Student: One leucine stands out at this site on ribosome maturation factor RimM from Clostridia: it sits in a strand and offers a binder both its side chain and its backbone.

The target sequence is: MKKEYLECAEVCTAHGVRGQLKVRHLCDSADVLLGQKRIFTRERDGSYAERRVLSAAAMGEFLLLSLSGIDSREAAIVLRGRMLYLHRSDVPVAEGDMLIADMIGLPVLHAESGEALGSLSDVSDRTGRRLYTVKCPDGREVLVPGVPEFIKEISESGVRIMPIPGLFEGGYEI

The starting minibinder, 72 residues long, is: FRKWKPDGKPKKKPSDNELEEAAIELYDEFLEFLKKLKEKGTKKLSKKDQKEHDSYVKRLQKLFEEIRKARQ

A model of the two together, with the target as the first chain:
Amino acid sequence: MKKEYLECAEVCTAHGVRGQLKVRHLCDSADVLLGQKRIFTRERDGSYAERRVLSAAAMGEFLLLSLSGIDSREAAIVLRGRMLYLHRSDVPVAEGDMLIADMIGLPVLHAESGEALGSLSDVSDRTGRRLYTVKCPDGREVLVPGVPEFIKEISESGVRIMPIPGLFEGGYEI
Amino acid sequence: FRKWKPDGKPKKKPSDNELEEAAIELYDEFLEFLKKLKEKGTKKLSKKDQKEHDSYVKRLQKLFEEIRKARQ
Repeated sequence: MKKEYLECAEVCTAHGVRGQLKVRHLCDSADVLLGQKRIFTRERDGSYAERRVLSAAAMGEFLLLSLSGIDSREAAIVLRGRMLYLHRSDVPVAEGDMLIADMIGLPVLHAESGEALGSLSDVSDRTGRRLYTVKCPDGREVLVPGVPEFIKEISESGVRIMPIPGLFEGGYEI
Repeated sequence: FRKWKPDGKPKKKPSDNELEEAAIELYDEFLEFLKKLKEKGTKKLSKKDQKEHDSYVKRLQKLFEEIRKARQ
């Protein structure tokens, strides 16, 4: 089930006397947050309160945000340690792209034959290169780099790849 | 948000996960090899090229297994 509100930043501390928030983003880049017109805070009752972004600026590895309704140091202090959220509809997804959270569990298919190769179990960006982990039915895992030579299509129906000959067959038996 | 992180501490960057870096480096070598094969335009791999291809595949499969074990 897809989440409607997605964590996008953690509030580190209140900044200044006007209720600015120093945050650490959880997005692909700070530019995602810098471009947002609204961000949500989660209230005690579990609802999400919409806050207009009054200003946003990079601050080293952090961002400095001013949000509507968070206009005093006291209000900002209450948020320390809490998450900020984007509504799913505000998350920029380029045409042909998909959130990593929505990719996990998708079937992985041969792009030409339609043969099921496994399911997507992980997506990693830790080395500056995207790696997709395919969990095969026999329990083996095959890593596939996120390059056009191998990744042909990603959609809600599956991940279509052109596998290297032998990589799935040589260690992969159904 | 492209990377979904649940409530809890952020996952540490892999200071000790050299296996993923090794896999990426090996893939880069393999992609260069595959690119050279494509530029030849041959319909059938030579015995030498097939042997080199198989060597890359075996080396990658060994790394994948070590990565799987390390993640347990």

How do they meet?

Tutor: All structures here are predicted, and the outcomes are computed from them, not measured. That leucine is target L143. Y27, on binder helix 1, hydrogen-bonds to its backbone, while F64, on helix 2, rests against it and target V142 and L167. The binder's N-terminal loop reaches a separate patch. Any residue numbered above 72 is the target's.

Student: What does I24V+L60E+R71Y do in the first round?

Tutor: Predicted binding is about the same, so the start remains the running best. In a different pose, binder V24 exchanges target L131 for T127, and E60 moves from L167 to L131 and L143. Y71 gives up salt bridges to D122 and E141 and meets target R24. The rearrangement obscures individual effects.

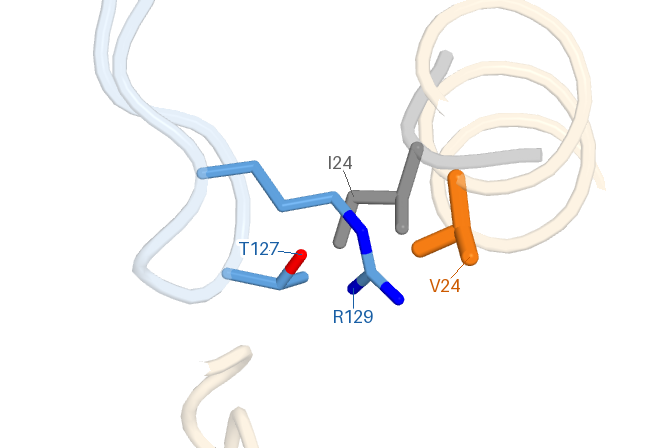
Binder I24V near target T127 and R129, with the old side chain gray, the new one orange and target residues blue. Each close-up shows one of several predicted models, with close polar atoms joined by dashes; a bond that most other predictions lack is treated as absent in the text.

Student: And F30H+I67L+R68A?

Tutor: The calculation shows no clear change, and nothing is kept. Binder H30 still lies against target I164. On helix 2, L67 makes fuller contact with L143, while the short A68 nearly loses E141, so gain and loss may cancel.

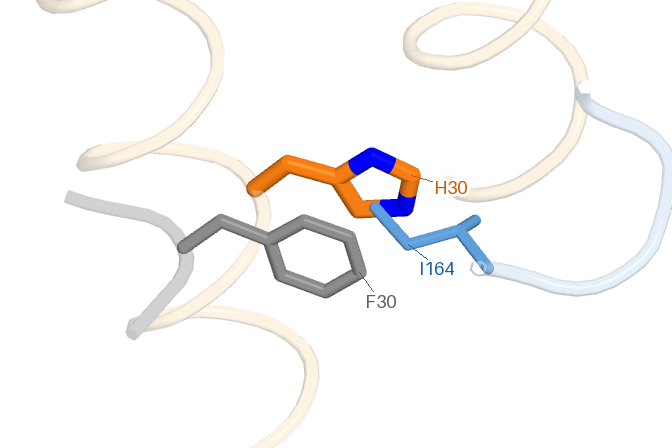
Binder F30H beside target I164.

Student: What about K5H+V57E+R71H?

Tutor: It is predicted to bind more weakly. Binder H5 gains hydrogen bonds to target D97 and R130, but H71 loses the arginine's links to D122, E141 and T133. E57 also puts a carboxylate against nonpolar L167. Either could outweigh the loop's gains.

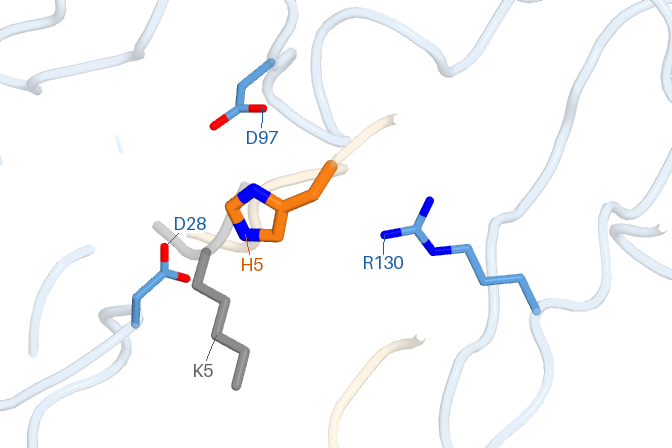
Binder K5H with target D28, D97 and R130.

Student: How does F1Q+P14A+I24L fare?

Tutor: It is favored by the calculation and becomes the running best. Binder L24 keeps target R129 and L131 and adds T127 and P145, suggesting that leucine's shape fits better. Q1 gains a backbone hydrogen bond with R130. A14 has no stable target contact, though replacing proline might affect helix 1. The round cannot separate these contributions.

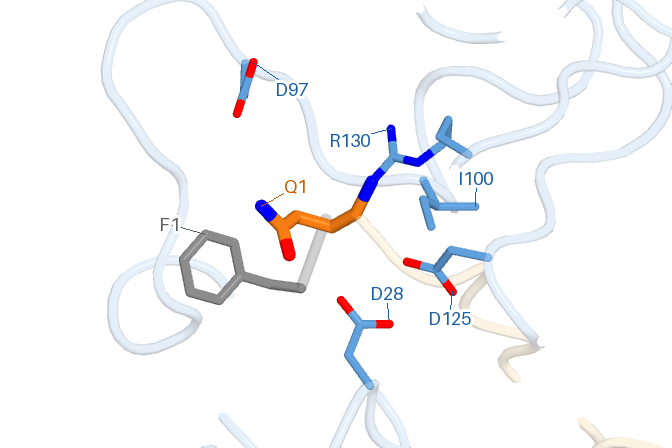
Binder F1Q with target D28, D97, I100, D125 and R130.

Student: On that background, what does R2D+N17W+F64W do?

Tutor: The predicted effect is negative. Binder W17 still touches target R126, and W64 keeps the phenylalanine's three partners, but D2 leaves target D28. The pose shifts, and binder E20 loses its R126 salt bridge and approaches the similarly charged D122. The bulkier rings may be displacing the helices.

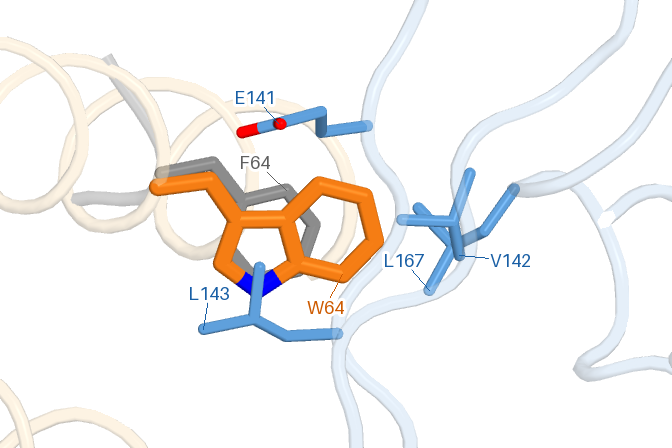
Binder F64W among target E141, V142, L143 and L167.

Student: And R2Q+E20M+F64M?

Tutor: This is disfavored by the calculation. Binder M20 touches target L131 and L143 but lacks glutamate's hydrogen bond to S124 and salt bridge to R126, a plausible cost. In the shifted pose, M64 retains the ring's neighbors and Q2 only grazes target D28.

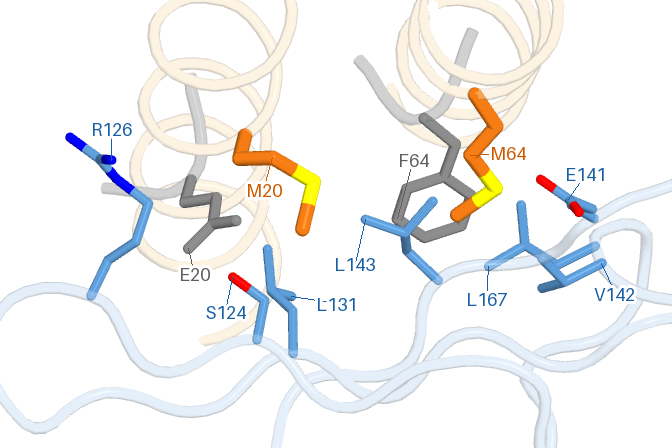
Binder F64M+E20M with target S124, R126, L131, V142, L143 and L167.

Student: What happens with R2V+K3D+W4N, all in the loop?

Tutor: Predicted binding is essentially unchanged, and the running best stands. Binder W4 lies against target L6, E7, C8, C27 and L86, whereas none of the three new residues holds a contact. The pose shifts too, but that loop patch seems to contribute little.

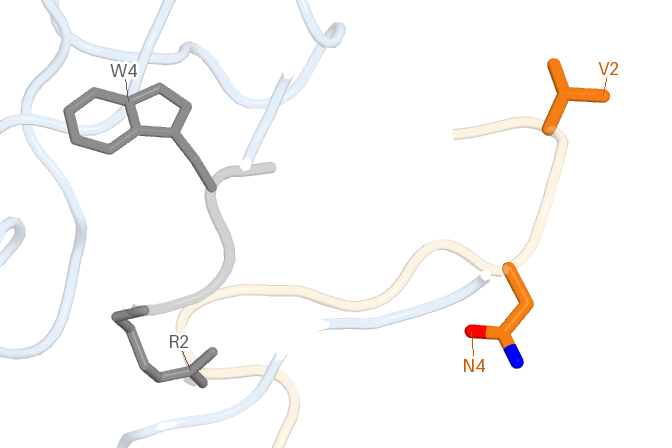
Binder W4N+R2V, with no target residue near enough to draw.

Student: What about Q1R+K3H+L24F?

Tutor: The design is expected to bind more weakly. Binder R1 loses the backbone hydrogen bond with target R130, and H3 remains peripheral. F24 keeps R129 and L131 but loses T127 and P145, so a flat ring may fit here less well than leucine.

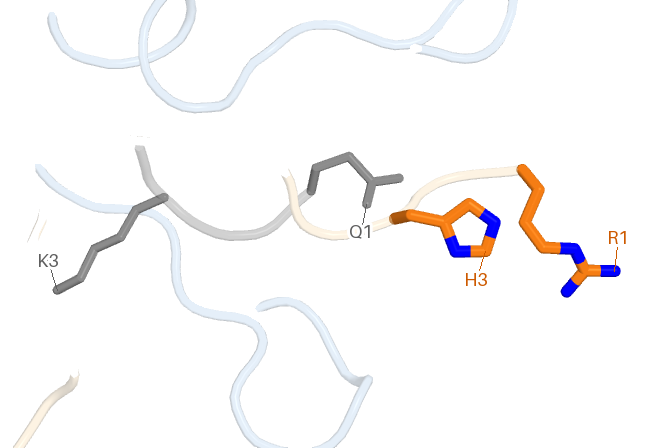
Binder K3H+Q1R, with no target residue within drawing range.

Student: And Q1D+L24M+F64A?

Tutor: The predicted effect is strongly negative. Binder A64 retains only target L143, losing V142 and L167, and the pose shifts. Removing the ring probably leaves this hydrophobic surface poorly covered. However, M24 also loses T127 and D1 loses the R130 bond, so the cost may be shared.

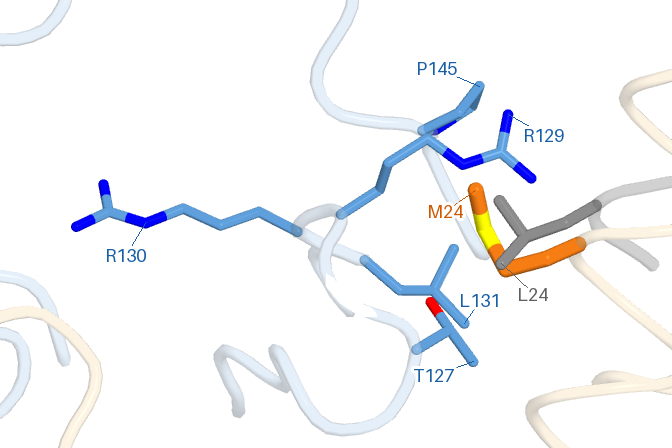
Binder L24M with target T127, R129, R130, L131 and P145.

Student: How does E20F+L24F+L34F fare on helix 1?

Tutor: It is predicted to bind much more weakly. Binder F20 touches target S124 and R126 but cannot make glutamate's polar bonds to them. F24 loses T127, and F34 leaves I164, merely brushing P165. Three rings on one helix may be too bulky, which would fit the shift in pose.

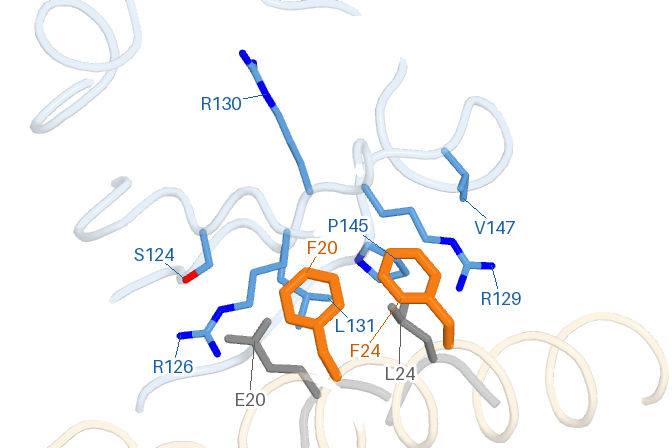
Binder L24F+E20F with target S124, R126, R129, L131 and P145.

Student: What does K3S+W4N+P6S do?

Tutor: The calculation finds little difference, so these are not carried forward. Binder N4 only skims the patch that tryptophan covers, and both serines stay marginal, like the residues they replace. Again, the loop's packing looks dispensable.

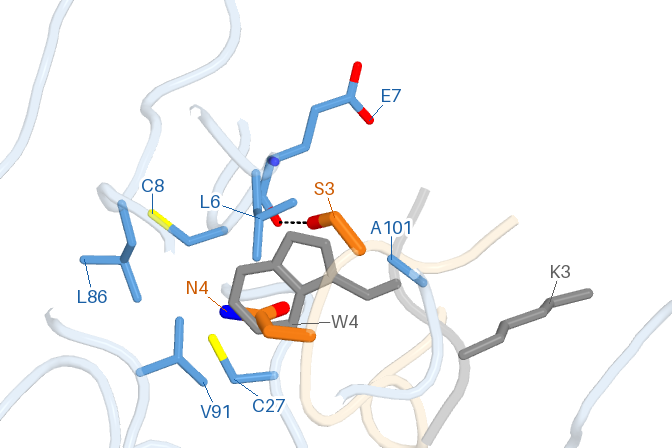
Binder W4N+K3S with target L6, E7, C8, C27 and L86.

Student: And W4H+F30Y?

Tutor: It is predicted to bind more tightly and becomes the running best. Binder H4 lets go of the loop patch, while Y30 stays against target I164. Elsewhere, binder H53 gains a hydrogen bond to the P165 backbone, and L24 loses T127. Since earlier rounds that remove W4 are neutral, tyrosine is a plausible contributor, but it is not isolated. The H53 bond also appears in the neutral F30H round, so the contacts do not fully explain the gain.

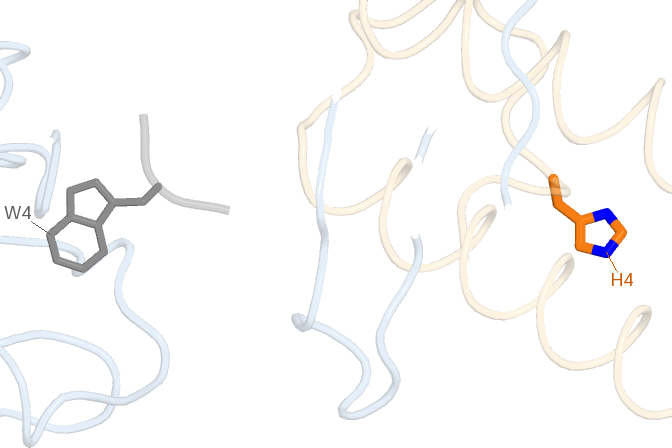
Binder W4H, with no target residue close enough to show.

Student: From there, what does E20A+F64W do?

Tutor: The calculation strongly disfavors it. Binder A20 loses the hydrogen bond to target S124 and most contact with L131, while W64 loses L167. The pose shifts, parting binder R68 from E141 and breaking R71's salt bridge with D122. Every round altering E20 or F64 so far has a negative predicted effect, although neither is changed alone.

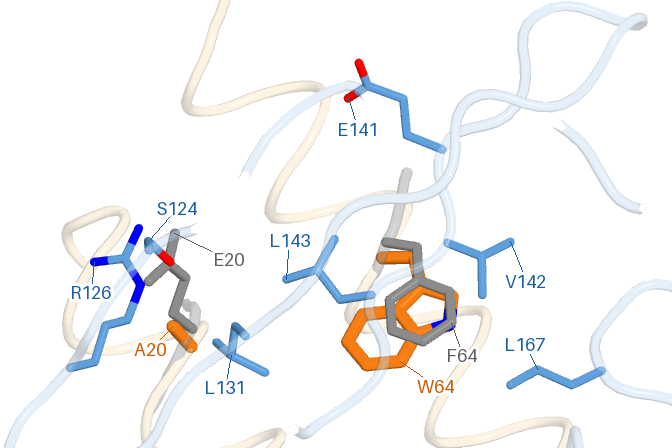
Binder F64W+E20A with target S124, R126, L131, V142, L143 and L167.

Student: What about E21G+Y30W+Q50M?

Tutor: It is modelled as binding more weakly. Binder W30 adds target L167 to I164, and M50 newly reaches I174, but G21 nearly loses T127. Glycine also tends to destabilize helices, which may outweigh the added packing.

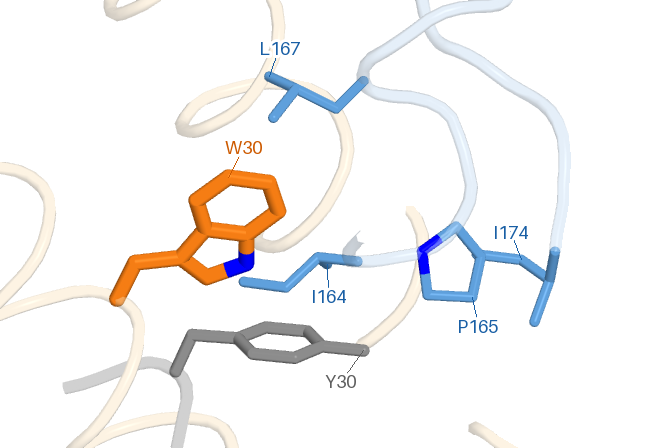
Binder Y30W with target I164, P165, L167 and I174.

Student: And Y27F+V57A+I67F?

Tutor: The predicted effect is large and negative. Without its hydroxyl, binder F27 cannot hydrogen-bond to the target L143 backbone, and it exchanges F150 for L131. A57 scarcely reaches L167, while F67 puts more bulk against L143, and the pose shifts. The lost bond is a likely cause, though the helix 2 substitutions may matter too.

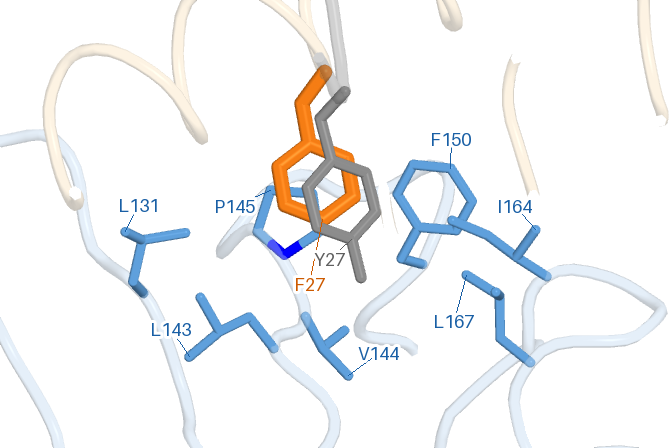
Binder Y27F among target L131, L143, P145, F150 and I164.

Student: Which design is best overall?

Tutor: The one carrying F1Q+W4H+P14A+I24L+F30Y. It is predicted to bind much more tightly than the start, with a confidently modelled interface.

Its sequence is: QRKHKPDGKPKKKASDNELEEAALELYDEYLEFLKKLKEKGTKKLSKKDQKEHDSYVKRLQKLFEEIRKARQ

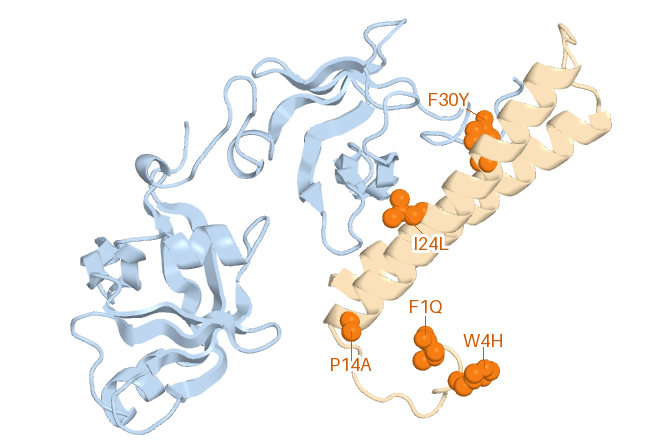
The final complex, with the target pale blue, the binder pale orange and side chains that differ from the start as orange spheres.

Student: What does this target want from a binder?

Tutor: The predictions favor two helices covering the hydrophobic surface around target L143, P145, I164 and L167, though grouped substitutions make each preference an inference. On the binder, they favor tyrosine at 27 for its backbone hydrogen bond, phenylalanine at 64 and leucine at 24, supported by tyrosine at 30 and a nonpolar valine at 57.

Around that core, the favored design keeps polar partners: binder E20 with target S124, binder D28 with R129, and binder R71 with D122 and T133. The packing of the N-terminal loop appears to matter little. The calculation disfavors combinations that remove the hydroxyl at 27, replace the phenylalanine at 64, make 20 nonpolar, or put a ring at 24 or glycine at 21, even when new contacts appear elsewhere.